# Minibinder design against bacterial anaerobic ribonucleoside triphosphate reductase

The target is the anaerobic ribonucleoside triphosphate reductase of bacteria.

Target sequence: MTPHVMKRDGCKVPFKSERINEAILRAAKAAGVDDADYCATVAEVVSQQMQGRAQVDISEIQTAVENQLMSGPYKQLARAYIEYRHDRDSQREKRGRLNQEISRPG

Starting minibinder sequence: MSEKEFFRAFRKALNEVLEGKLSKKEIKKAAKSLEKKAKKVSPRYYRIMREVRKIVSKKGIVFEALRFLRRNGMLKALLAQ

The predicted pose of the binder on its target:
């Protein structure tokens, strides 16, 4: 019924629209966009796009969010969301590159 | 027309809009079609889809239609299908 999300580290977590909403709200705060109703709408829309899937990769969800935000009225929010993901990837790459990822549960 | 059939049509149209498959003209046509179908199901669904048709008839406001649908519980109802 509820799809599971496959993260890059191989861990599976239940799909929750609330987590999508929280990520969008974080980007909205960074972009100075005060429209929680819009953020929640995007989260529910992306959740609808994932229906019928038993499992969804995290990258598919992130791409769907980016596409929705880029087609919406707050381009600065879309940019902030994409940049936040990029910054996370960059920081992860630096930390794990030479110092071997310490085994950690996913 | 059953409530189930209405929500199937609604999901199909919504997915096509979100995937960028429909032109502005096609989106307006889909909204009109859903309004007519909703009229056969319930007065509440009819009122909601009538407002959606009005919203999508104005340029650059697809997200306003989505916001209106969410505000009226229609996205949650669709997910519950």
């Amino acid at each position: 019924m509820t799809p599971h999300v496959m993260k890059r580290d191989g861990c599976k977590v239940p799909f929750k629209s609330e987590r999508i909403n929280e990520a969008i709200l974080r980007a909205a705060k960074a972009a100075g966009v005060d429209d929680a109703d819009y953020c929640a709408t995007v989260a529910e829309v992306v959740s609808q796009q994932m229906q019928g899937r038993a499992q969804v990769d995290i990258s598919e969800i992130q791409t769907a969010v980016e596409n929705q935000l880029m087609s919406g009225p707050y381009k600065q929010l879309a940019r902030a969301y994409i940049e936040y993901r990029h910054d996370r990837d960059s920081q992860r790459e630096k930390r794990g590159r030479l110092n071997q990822e310490i085994s950690r549960p996913g | 027309m059953s409530e189930k059939e209405f929500f199937r049509a609604f999901r199909k149209a919504l997915n096509e809009v979100l995937e960028g498959k429909l032109s502005k003209k096609e989106i307006k046509k889909a909204a009109k079609s859903l309004e007519k179908k909703a009229k056969k199901v319930s007065p509440r669904y009819y009122r909601i889809m009538r407002e959606v048709r009005k919203i999508v008839s104005k340029k650059g406001i697809v997200f306003e239609a989505l916001r209106f649908l969410r505000r009226n519980g229609m996205l949650k109802a669709l997910l519950a299908q």

All structures and binding outcomes here come from computed models of the complex, not from measurement.

## 1. L18T

Adding L18T to the binder should make predicted binding tighter. In binder helix 1, L18 rests against target V45 and Q49. Threonine keeps the V45 contact and hydrogen bonds to Q49, which probably suits this half nonpolar, half polar spot. Binder K76 also gains a salt bridge to target E44. This candidate becomes the parent sequence.

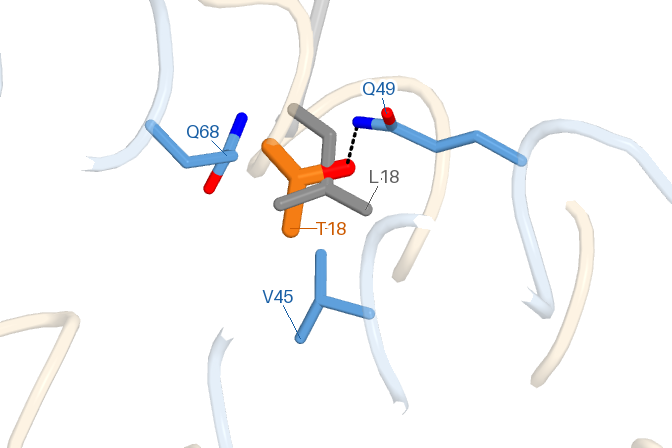
L18T beside target V45, Q49 and Q68, with the old side chain gray, the new one orange and target residues blue. Here and below, any dashes link polar atoms that lie close in one sampled model; the text goes by what most predictions agree on, which may be fewer bonds.

## 2. L75M

Applied to this binder, L75M is predicted to be detrimental to binding the target. L75, in binder helix 5, lies against target E44, and the longer methionine also reaches V45. However, binder K76 loses its salt bridge to target E44, which may outweigh the added packing. The parent sequence keeps L75.

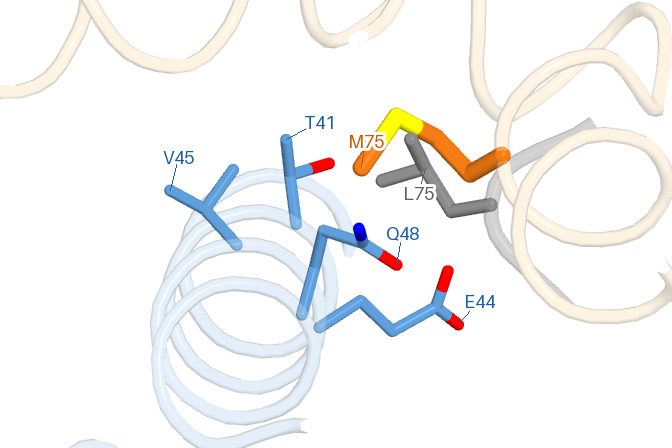
L75M with target T41, E44, V45 and Q48.

## 3. F63M

In the F63M variant, the modelled bond with the target is stronger than in the parent sequence. F63, in binder helix 4, touches target Y38 and P73. Methionine stays on Y38 and trades P73 for T41, so its flexible chain may fit the target helix better than a rigid ring. F63M is carried forward with L18T.

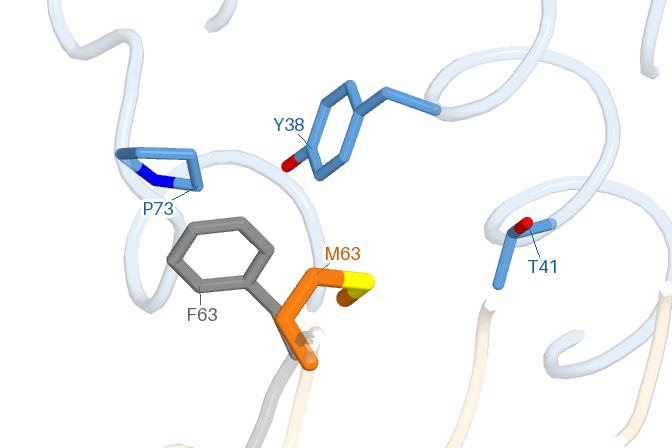
F63M with target Y38, T41 and P73.

## 4. L75P

Taken alone, the L75P variant is expected to bind the target far less tightly than the parent sequence. Leucine sits against target E44, but the proline candidate cannot be placed reliably on the target. Proline lacks a backbone amide hydrogen and probably distorts binder helix 5. The replacement is dropped.

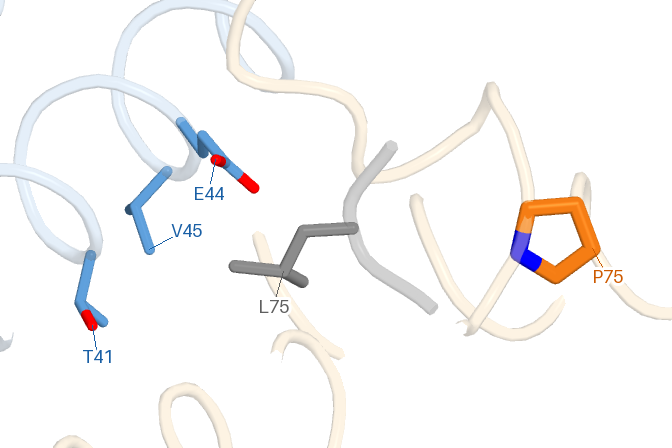
L75P laid onto the earlier design's pose, with target T41, E44 and V45.

## 5. L75F

Predicted binding strength for the L75F variant seems about level with the parent sequence. Phenylalanine keeps the contact with target E44 and adds V45, while binder L79 loses its packing against target S47 and Q48. The gain and the loss may cancel. L75 stays.

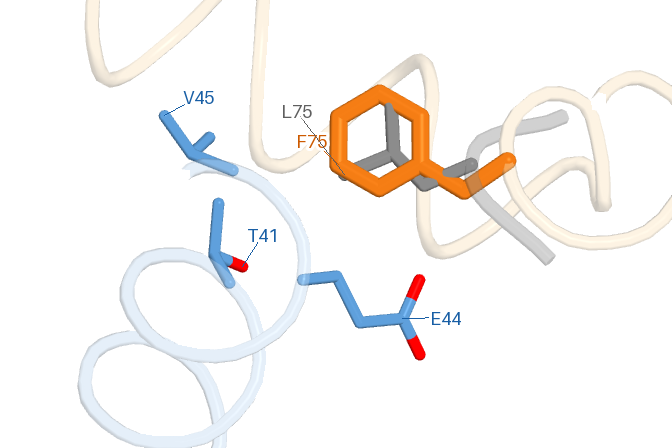
L75F with target T41, E44 and V45.

## 6. R70L

Adding R70L to the binder should make predicted binding far weaker. R70, in binder helix 4, forms a salt bridge with target D37, hydrogen bonds to T41 and lies along A40, T41 and E44. The leucine candidate has no dependable modelled position, plausibly because leucine offers neither charge nor hydrogen bonding to this acidic patch. R70 is retained.

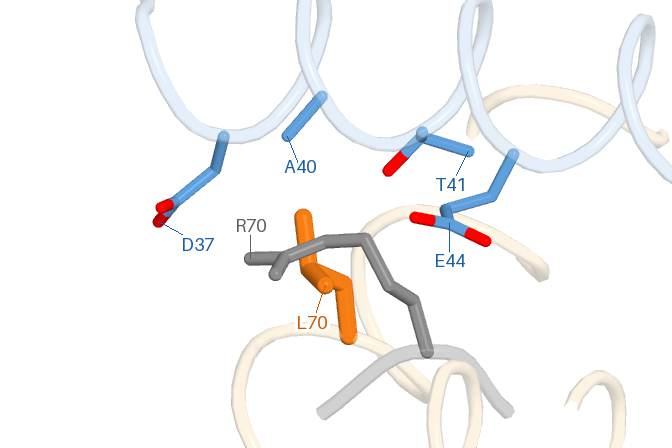
R70L with target D37, A40, T41 and E44.

## 7. N15D

Applied to this binder, N15D is predicted to be strongly detrimental to binding. N15, in binder helix 1, touches target Q49, and with aspartate the arrangement of the complex becomes uncertain. The side chains are similar in size, so the cause may be the lost hydrogen bond donor or a negative charge facing an already acidic target helix. The parent sequence is unchanged.

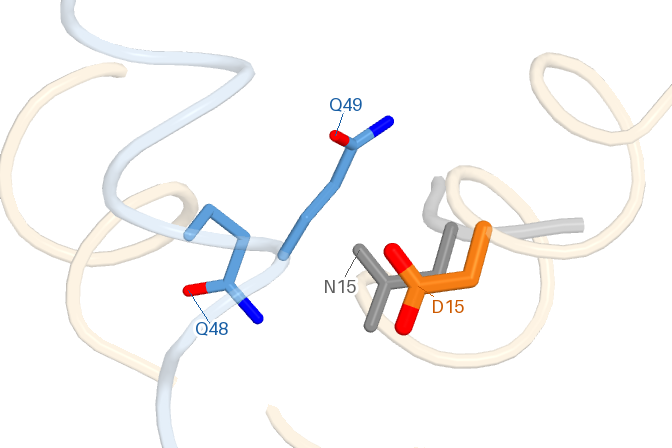
N15D laid onto the earlier design's pose, with target Q48 and Q49.

## 8. R70S

In the R70S variant, the computed bond with the target is weaker than in the parent sequence. Serine touches target T41 and hydrogen bonds to E44, but gives up arginine's contact with A40 and salt bridge to D37. Binder R67 also loses its bridge to target D37, so reduced charge pairing is a likely cause. The candidate is set aside.

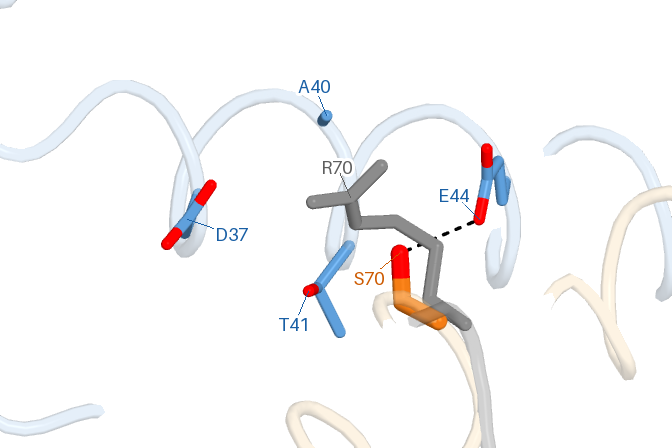
R70S with target D37, A40, T41 and E44.

## 9. R11H

Taken alone, the R11H variant is expected to bind much less tightly than the parent sequence. R11, in binder helix 1, leans on target Q48 and hydrogen bonds to it. Histidine still hydrogen bonds to Q48, including its backbone. Elsewhere, binder K76 gains packing against target E44, while binder N15 and L79 lose touch with target Q49 and Q51, respectively. These mixed changes do not clearly explain so large a drop. R11 stays.

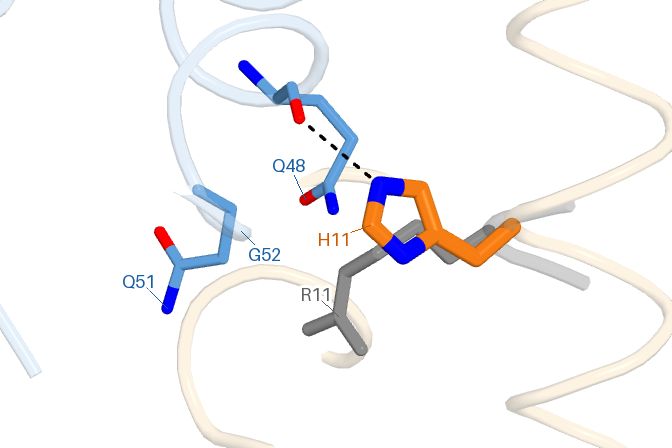
R11H with target Q48, Q51 and G52.

## 10. L14R

Predicted binding strength for the L14R variant seems far lower than for the parent sequence. L14, in binder helix 1, rests against target Q48, whereas the arginine candidate yields no trustworthy model of the complex. A long, charged side chain may be hard to accommodate where leucine fits. The replacement is discarded.

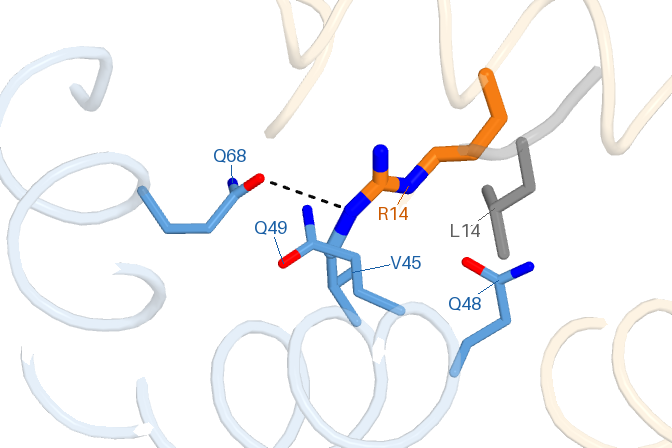
L14R with target V45, Q48, Q49 and Q68.

## 11. R70Y

Adding R70Y to the binder should make modelled binding much weaker. How this candidate sits on the target is unresolved. Tyrosine is large and can hydrogen bond, but its rigid, neutral ring cannot replace the salt bridge to target D37 and may fit poorly along A40, T41 and E44. The parent sequence keeps R70.

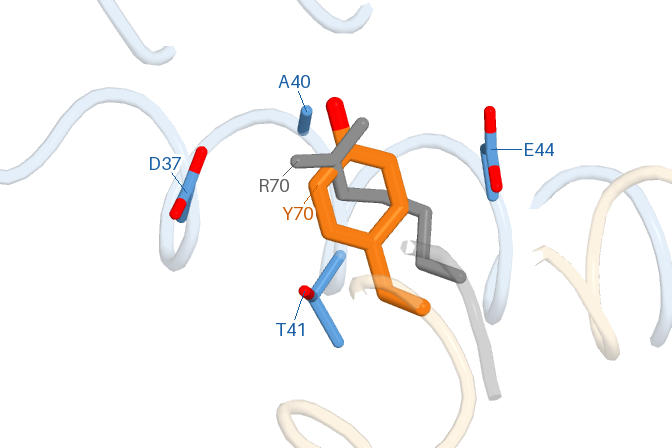
R70Y with target D37, A40, T41 and E44.

## 12. T18V

Applied to this binder, T18V is predicted to be detrimental to binding. Binder T18 touches target V45 and hydrogen bonds to Q49, with a backbone hydrogen bond to Q68 as well. Valine only packs against V45 and Q49. Binder R11 also loses its hydrogen bond to target Q48, and binder N15 its contact with target Q49. Since valine has nearly the shape of threonine, the hydroxyl appears to be what matters. T18 remains.

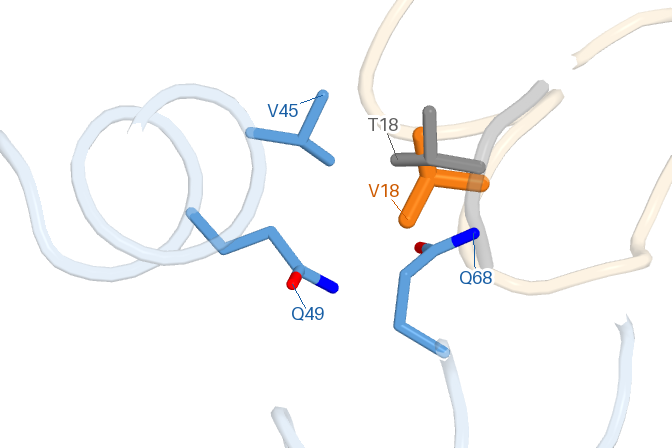
T18V with target V45, Q49 and Q68.

## 13. L66V

In the L66V variant, the predicted bond with the target is weaker than in the parent sequence. L66, in binder helix 4, reaches target V45, while the shorter valine meets T41 instead. Binder E19 gains a contact with target Q49, but this apparently does not make up for the lost hydrophobic pairing. L66 is kept.

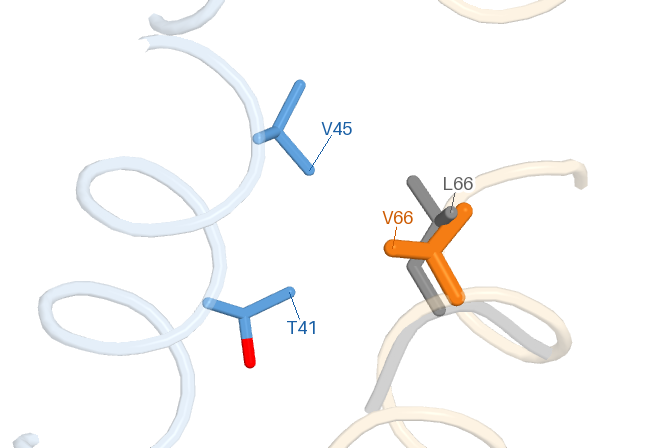
L66V with target T41 and V45.

## 14. L79I

Taken alone, the L79I variant is expected to bind more tightly than the parent sequence. In binder helix 5, L79 contacts target S47, Q48 and Q51, and isoleucine shifts to E44, S47 and Q48. Binder N15 gains a hydrogen bond to target Q48 as binder R11 loses its hydrogen bond and packing there, and binder K76 now lies against target E44. Branching nearer the backbone may seat the helix better. L79I joins the parent sequence.

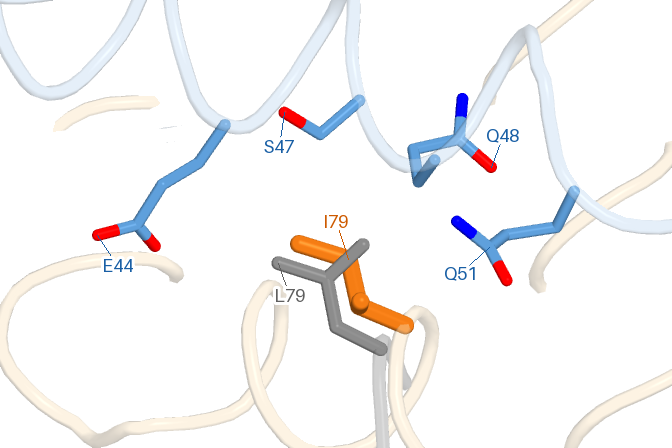
L79I with target E44, S47, Q48 and Q51.

## 15. R70Q

Computed binding strength for the R70Q variant seems far lower than for the parent sequence. Glutamine preserves the packing along target A40, T41 and E44, and hydrogen bonds to E44 instead of T41. Yet target D37 loses its salt bridges to binder positions 70 and 67, which suggests that packing cannot substitute for charge. The contacts do not explain why the drop is larger than with serine. R70 stays.

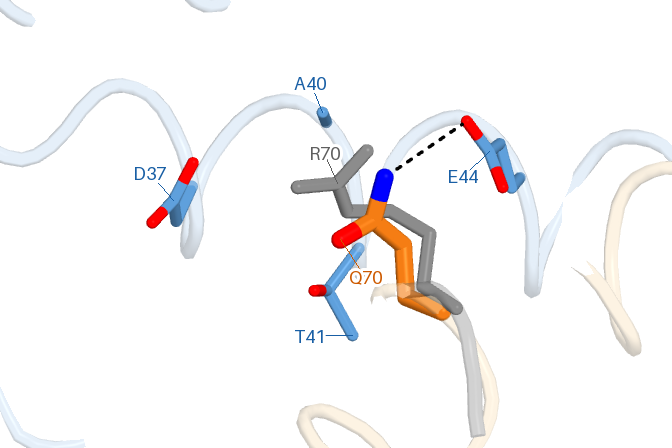
R70Q with target D37, A40, T41 and E44.

## 16. L78H

Adding L78H to the binder should make predicted binding far weaker. L78, in binder helix 5, lies against target Q48, whereas histidine only grazes target T2 and Q51. Binder R11 regains packing with target Q48, but binder N15 loses its hydrogen bond there, and binder K76 loses both its packing and its salt bridge with target E44. The polar ring may unsettle the seating of the whole helix. The replacement is not kept.

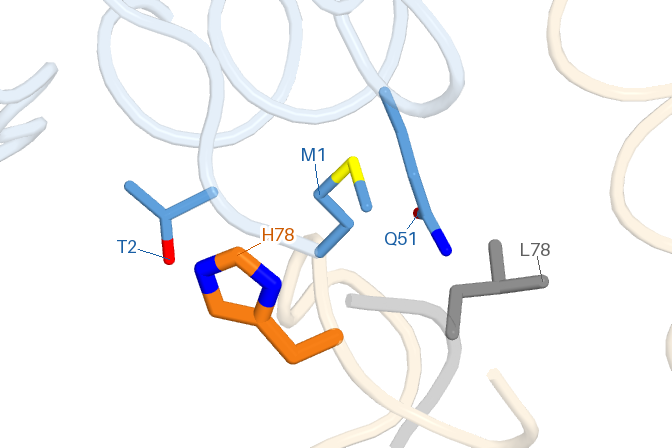
L78H with target M1, T2 and Q51, the old binder laid onto the new pose.

## 17. E19F

Applied to this binder, E19F is predicted to be roughly neutral for binding. E19, in binder helix 1, hardly reaches target Q49, and phenylalanine makes fuller contact with it. A ring against a polar residue at the edge of the interface probably adds little. The parent sequence keeps E19.

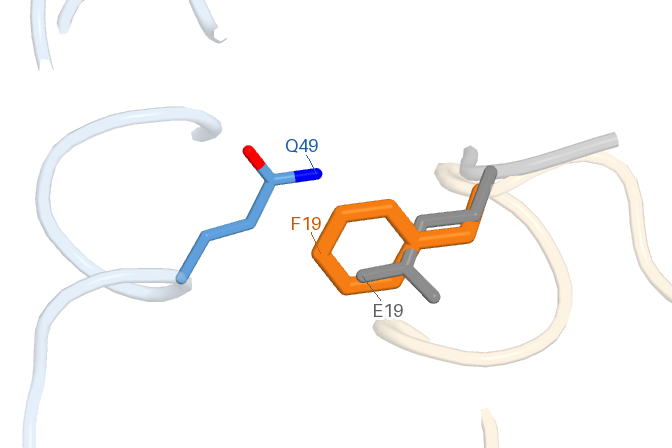
E19F with target Q49.

## Best design

The best design is candidate 14, which carries L18T, F63M and L79I. It is predicted to bind far better than the starting minibinder, and its interface is modelled with confidence.

Final sequence: MSEKEFFRAFRKALNEVTEGKLSKKEIKKAAKSLEKKAKKVSPRYYRIMREVRKIVSKKGIVMEALRFLRRNGMLKALIAQ

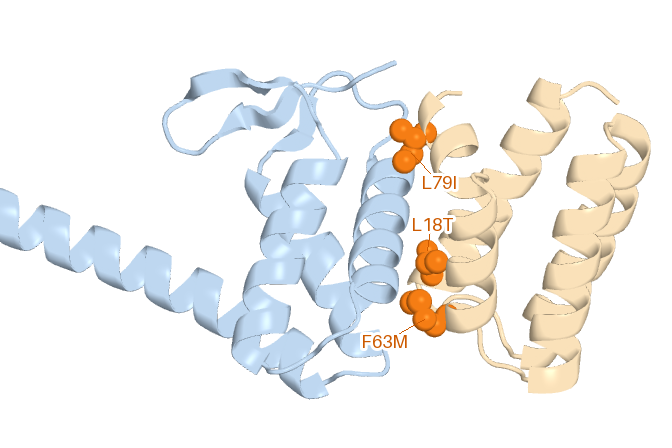
The whole final complex, with the target pale blue, the binder pale orange and the side chains that differ from the start as orange spheres.

## What this target wants from a binder

The predictions favor positive charge facing the target's acidic residues. Binder R67, R70 and R71 all pair with target D37, binder R67 also pairs with target D35, and binder K76 pairs with target E44. Arginine is preferred at binder position 70, where leucine, serine, tyrosine and glutamine all lower predicted binding.

Along the target helix, the models favor aliphatic side chains of suitable shape: binder M63 on target Y38, binder L66 on target V45, and binder L14, L78 and I79 around target Q48. The target's Q48 and Q49 also suit neutral hydrogen bonding partners, supplied by binder N15 and T18. At position 18, threonine does better than either leucine or valine.

The predictions argue against introducing charge as in binder L14R or N15D, shortening L66 to valine, placing histidine at 11 or 78, and placing proline or methionine at 75. Phenylalanine at binder position 19 or 75 adds local contact without a predicted gain, so a replacement is best judged by what happens across the whole interface.